Interviewer: The site on HscB, a bacterial co-chaperone of iron-sulfur cluster assembly, mixes greasy side chains with glutamates and arginines. How does a binder cover the former while accommodating the charges?

The target sequence is: MPFCSHCQKSLQSALWCGACQQLQSSGLQADYFSVFGLPPRYDVDVKSLEQIYHELAAELHPDFFVAAPAAEHRLSEGLSARLNQAWQTLQDSTARAQYIMRVWKSKTPTHERDLPTGFLQEMFALQEELEELLEAKDQQALATKHADFLQRLNDLQQNYQQQLIELKGNTPDTTSCKQIQQQLNAERYLLRLLERCSSTSSETDL

The starting minibinder is: SEEYVEAFMRFFRRELDKVGLTPEQRAAVEYLGRFLAEVRGENVPEDEAQQILDIALEYNRERDARRQ

Designer: It presents its second and third helices to a surface that includes the target's Phe124, Tyr189, Glu128 and Arg192. All structures and binding effects discussed here are computed, not measured. Each step edits the parent, meaning the best design so far.

Interviewer: What do Q25V and V29M do together?

Designer: Predicted binding is about unchanged, so the parent stays. Both positions, on the binder's second helix, still touch the target's Phe124. Valine cannot keep Gln25's hydrogen bond to target Glu128, but binder Arg63 gains a salt bridge to Glu132, which may compensate.

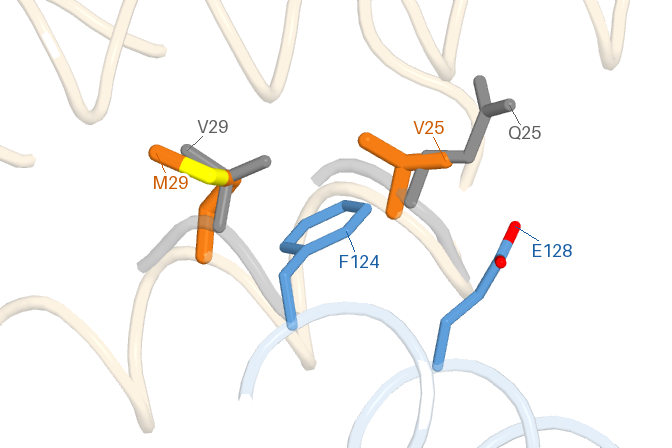
Q25V and V29M beside target Phe124 and Glu128, with old side chains gray, new ones orange and target residues blue. Here and below, any dashes link polar atoms that lie close in one sampled model; a bond that most other predictions lack is treated as absent in the text.

Interviewer: And D47E, on the third helix?

Designer: It is predicted to be neutral and is not kept. Asp47 pairs with the target's Arg113, whereas the longer glutamate finds no lasting partner, suggesting that this salt bridge contributes little.

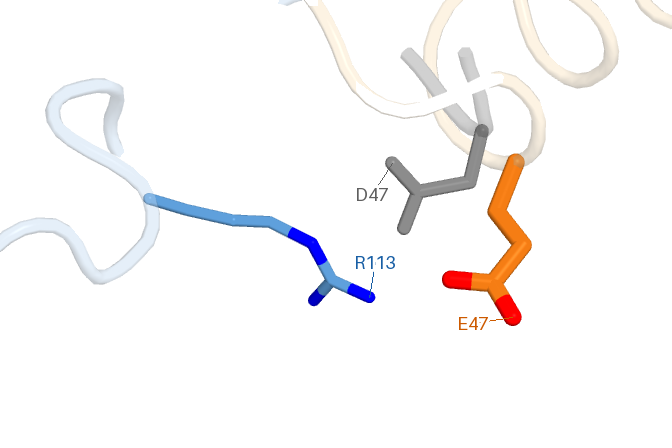
D47E with target Arg113.

Interviewer: What about Q25Y with Y59N?

Designer: Predicted affinity is lower, and the pair is dropped. In the parent, Gln25 and Tyr59 each lie against target Phe124 and hydrogen-bond to Glu128. The variant cannot be placed reliably, and this step does not separate the two edits.

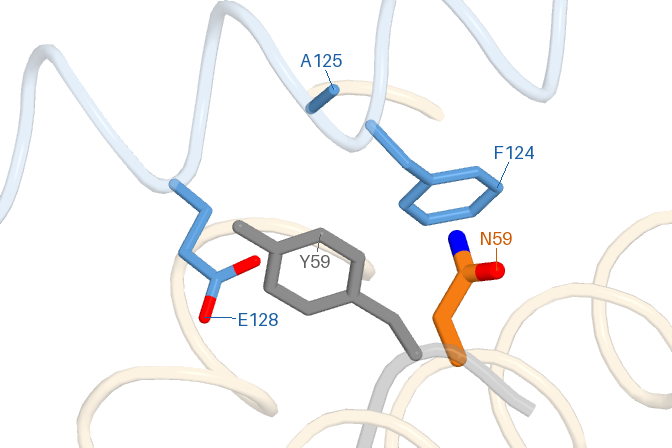
Y59N with target Phe124, Ala125 and Glu128.

Interviewer: And Q25Y alone?

Designer: It is also predicted to bind more weakly than the parent, again with an uncertain placement. Since valine is tolerated here alongside V29M, tyrosine's bulk is a likelier cause than the loss of glutamine's hydrogen bond.

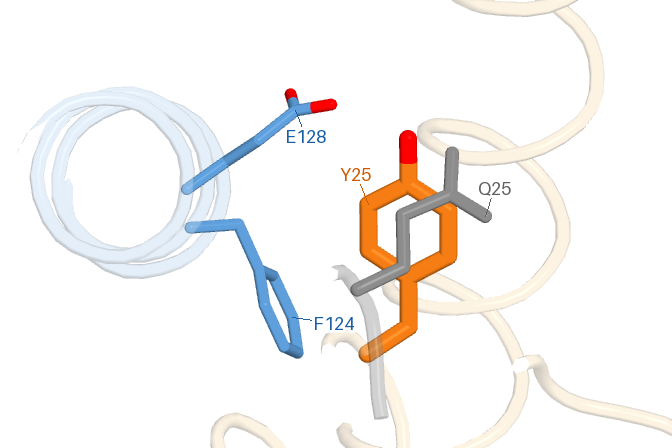
Q25Y with target Phe124 and Glu128.

Interviewer: How does A56L fare?

Designer: It is predicted to be deleterious, so alanine stays. Ala56, on the third helix, rests its methyl group against the target's Phe124. Leucine probably lacks room there, though no dependable structure shows this.

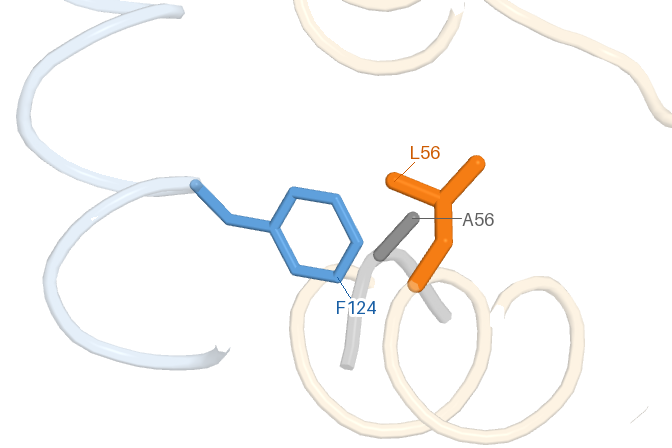
A56L with target Phe124.

Interviewer: What happens with Y31Q and R40L, both on the second helix?

Designer: The variant is predicted to bind more tightly and becomes the parent. Tyr31 contacts the target's Gln127, Tyr189, Arg192 and Arg196, while glutamine only grazes Gln127. Leu40 trades arginine's glancing contacts for nonpolar contact with target Leu115. The binder also shifts: its Glu24 and Gln25 lose contacts, its Phe35 reaches Gln127, and its Val39 gains Tyr189 and a backbone hydrogen bond to Arg188. This reseating may explain the gain, but neither edit can be credited alone.

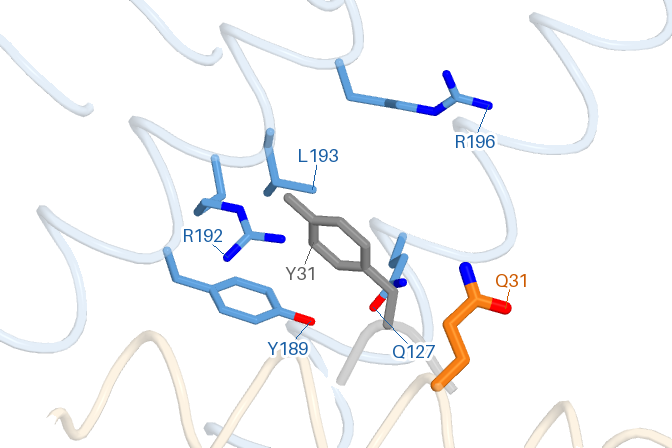
Y31Q with target Gln127, Tyr189, Arg192, Leu193 and Arg196.

Interviewer: What about P45Q, in the binder's loop?

Designer: Predicted affinity is much the same, and proline stays. Either residue merely brushes target Arg113. The binder shifts, restoring its Glu24 contacts and losing those its Phe35 and Val39 just gained, so the two placements may be comparably favorable.

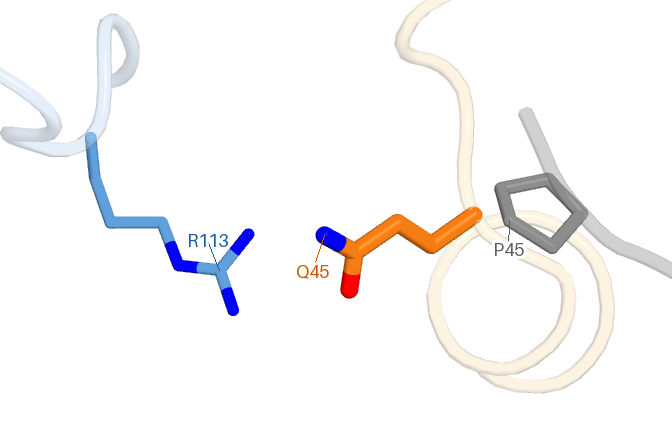
P45Q near target Arg113, with the old binder laid onto the new pose.

Interviewer: And F35A with A56S?

Designer: Predicted binding is reduced, so neither is kept. The binder's Phe35 lies against target Gln127, Tyr189 and Arg192. Alanine removes that ring, while serine puts a polar hydroxyl where Ala56 meets target Phe124. Either could be costly, and the variant's placement is unresolved.

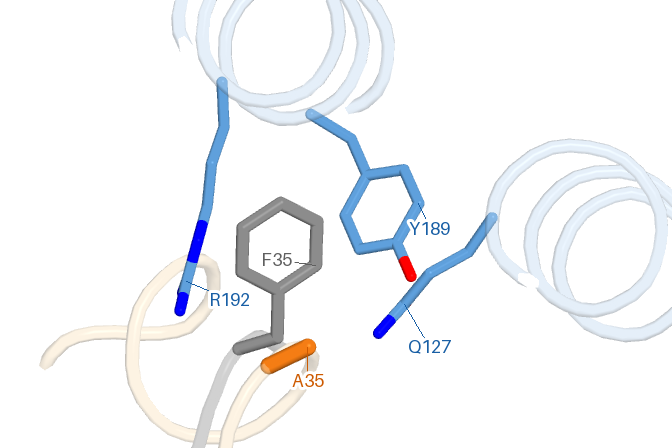
F35A with target Gln127, Tyr189 and Arg192.

Interviewer: What do Q31V and A56T do?

Designer: Together they are predicted to be deleterious, and the parent stands. No reliable complex emerges. Gln31 hardly reaches the target, whereas Ala56 sits against its Phe124, so threonine may crowd that ring. Both replacements also branch near the backbone, which helices tend to disfavor, leaving the cause open.

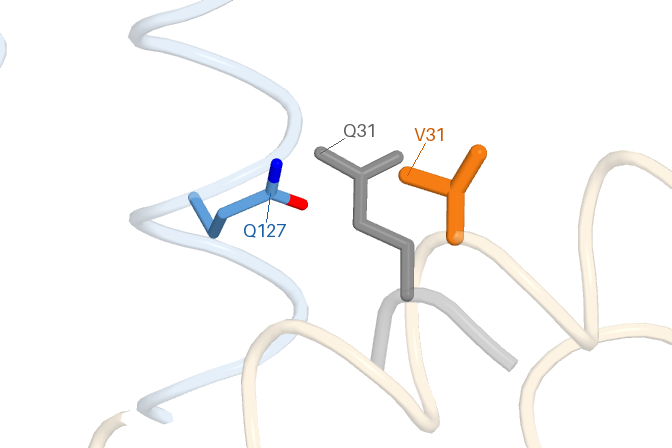
Q31V with target Gln127.

Interviewer: How about E46D, early in the third helix?

Designer: Predicted affinity is lower, so glutamate stays. Glu46 has no persistent target contact and the variant has no trustworthy placement, so contacts do not explain this. Aspartate's weaker preference for helices is one possibility.

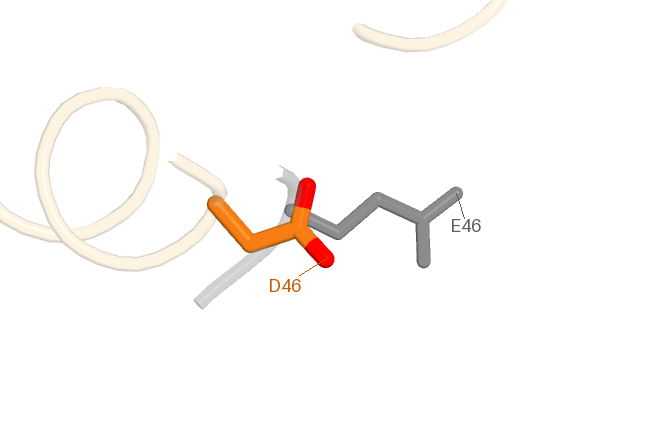
E46D, with the variant laid onto the parent's pose and no target residue close enough to draw.

Interviewer: What does L32R do on the second helix?

Designer: Predicted binding is improved, making this the parent. Both leucine and arginine lean on the target's Phe124, so the contacts offer no clear reason. Arginine may help by combining a hydrocarbon stem for the ring with a positive tip near target Glu128, though no salt bridge appears at this step.

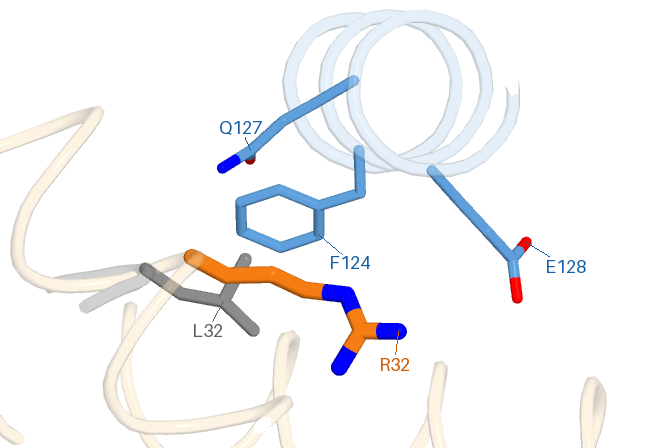
L32R with target Phe124, Gln127 and Glu128.

Interviewer: And L40V?

Designer: It is predicted to bind more weakly, and leucine stays. Leu40 reaches the target's Arg113 and Leu115, but valine retains only Leu115. The shorter side chain apparently covers too little of this patch.

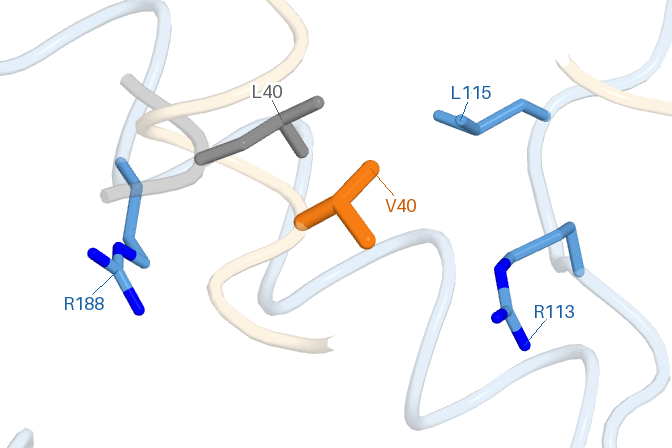
L40V with target Arg113, Leu115 and Arg188.

Interviewer: What about N43H in the loop with R67L on the third helix?

Designer: The pair is predicted to be neutral and is not carried forward. Histidine loses Asn43's backbone hydrogen bond to target Arg113, and leucine loses Arg67's salt bridges to Glu128 and Glu132. Binder Ile52 gains contact with target Leu115, which may offset these losses, or the polar links may be worth little.

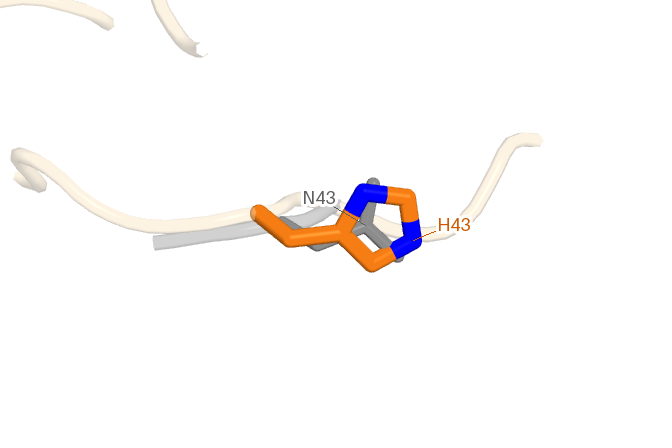
N43H, with no target residue close enough to draw.

Interviewer: How does E38Q fare?

Designer: Predicted binding is essentially unchanged, and glutamate stays. This second-helix position exchanges a salt bridge with target Arg192 for a hydrogen bond, while binder Arg32 gains a salt bridge to Glu128. A neutral polar partner for Arg192 seems sufficient.

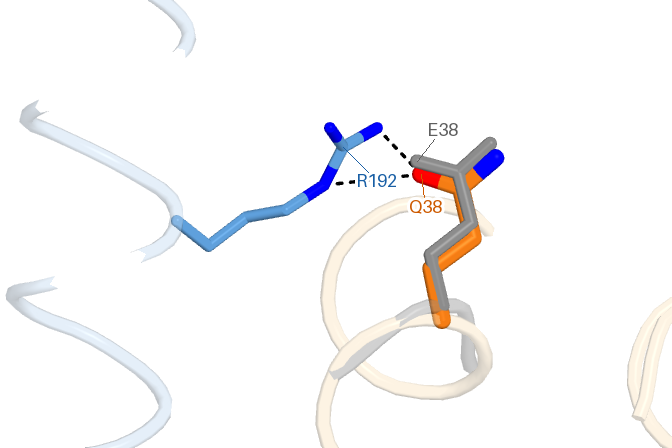
E38Q with target Arg192.

Interviewer: And L36V, on the same helix?

Designer: Predicted affinity is higher, and this becomes the parent. Leucine touches the target's Leu120 and Tyr189, whereas valine touches Phe124 and Tyr189. Binder Phe35 adds target Met123 and Phe124, although some contacts lapse, including that of binder Leu40 with Leu115. The smaller side chain may let the helix settle against the aromatic patch.

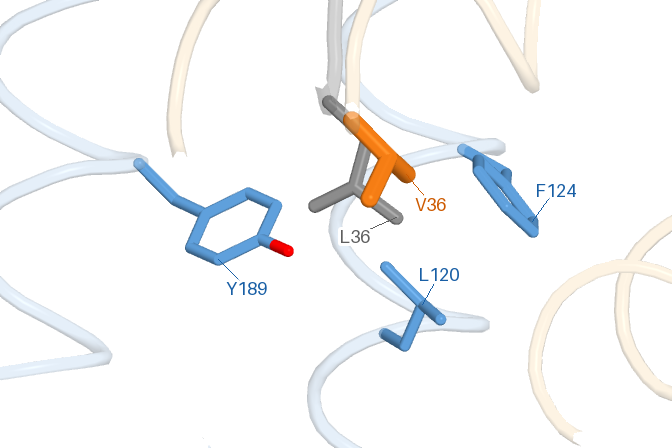
L36V with target Leu120, Phe124 and Tyr189.

Interviewer: What happens with V39W?

Designer: It is predicted to bind far more weakly, so valine stays. Tryptophan keeps Val39's contacts with target Arg188, Tyr189 and Arg192 and adds Leu115, Phe119 and Asn185. However, binder Phe35 loses Met123 and Phe124, and binder Val36 loses Tyr189. The large ring plausibly props the helix away from contacts that matter more than those it adds.

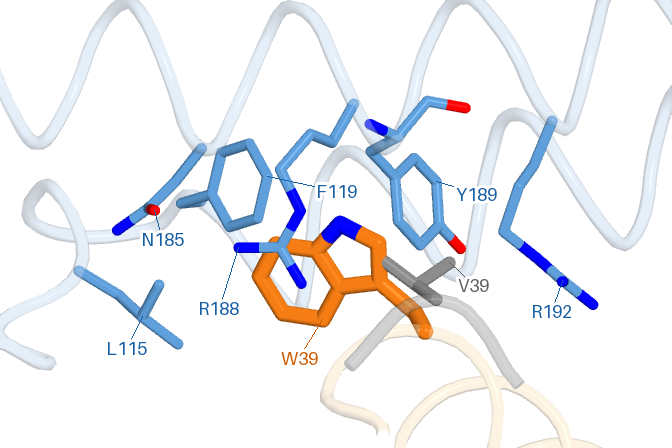
V39W with target Leu115, Phe119, Asn185, Arg188, Tyr189 and Arg192.

Interviewer: Which design is best overall?

Designer: The one carrying Y31Q, L32R, L36V and R40L. It is predicted to bind far more tightly than the start, with a confidently modelled interface.

Its sequence is: SEEYVEAFMRFFRRELDKVGLTPEQRAAVEQRGRFVAEVLGENVPEDEAQQILDIALEYNRERDARRQ

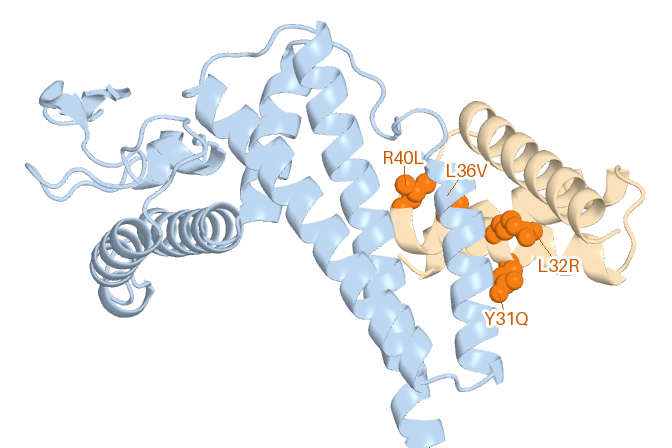
The final complex, with the target pale blue, the binder pale orange and side chains that differ from the start as orange spheres.

Interviewer: What does this target want from a binder?

Designer: The predictions favor a closely fitted nonpolar face over the target's Phe124 and Tyr189. On the binder's second helix, that means an aromatic ring at 35, compact valines at 36 and 39, arginine over leucine at 32, and leucine over valine at 40. On the third, small Ala56 and aromatic Tyr59 meet Phe124, while Ile55 covers target Leu120 and Gln121.

Around that face, binder Glu38, Glu42 and Glu48 pair with target arginines, and binder Arg63 and Arg67 with target glutamates, though the charges at 38 and 67 appear dispensable. The predictions disfavor bulky replacements at 25 and 56, aspartate at 46 and, above all, tryptophan at 39.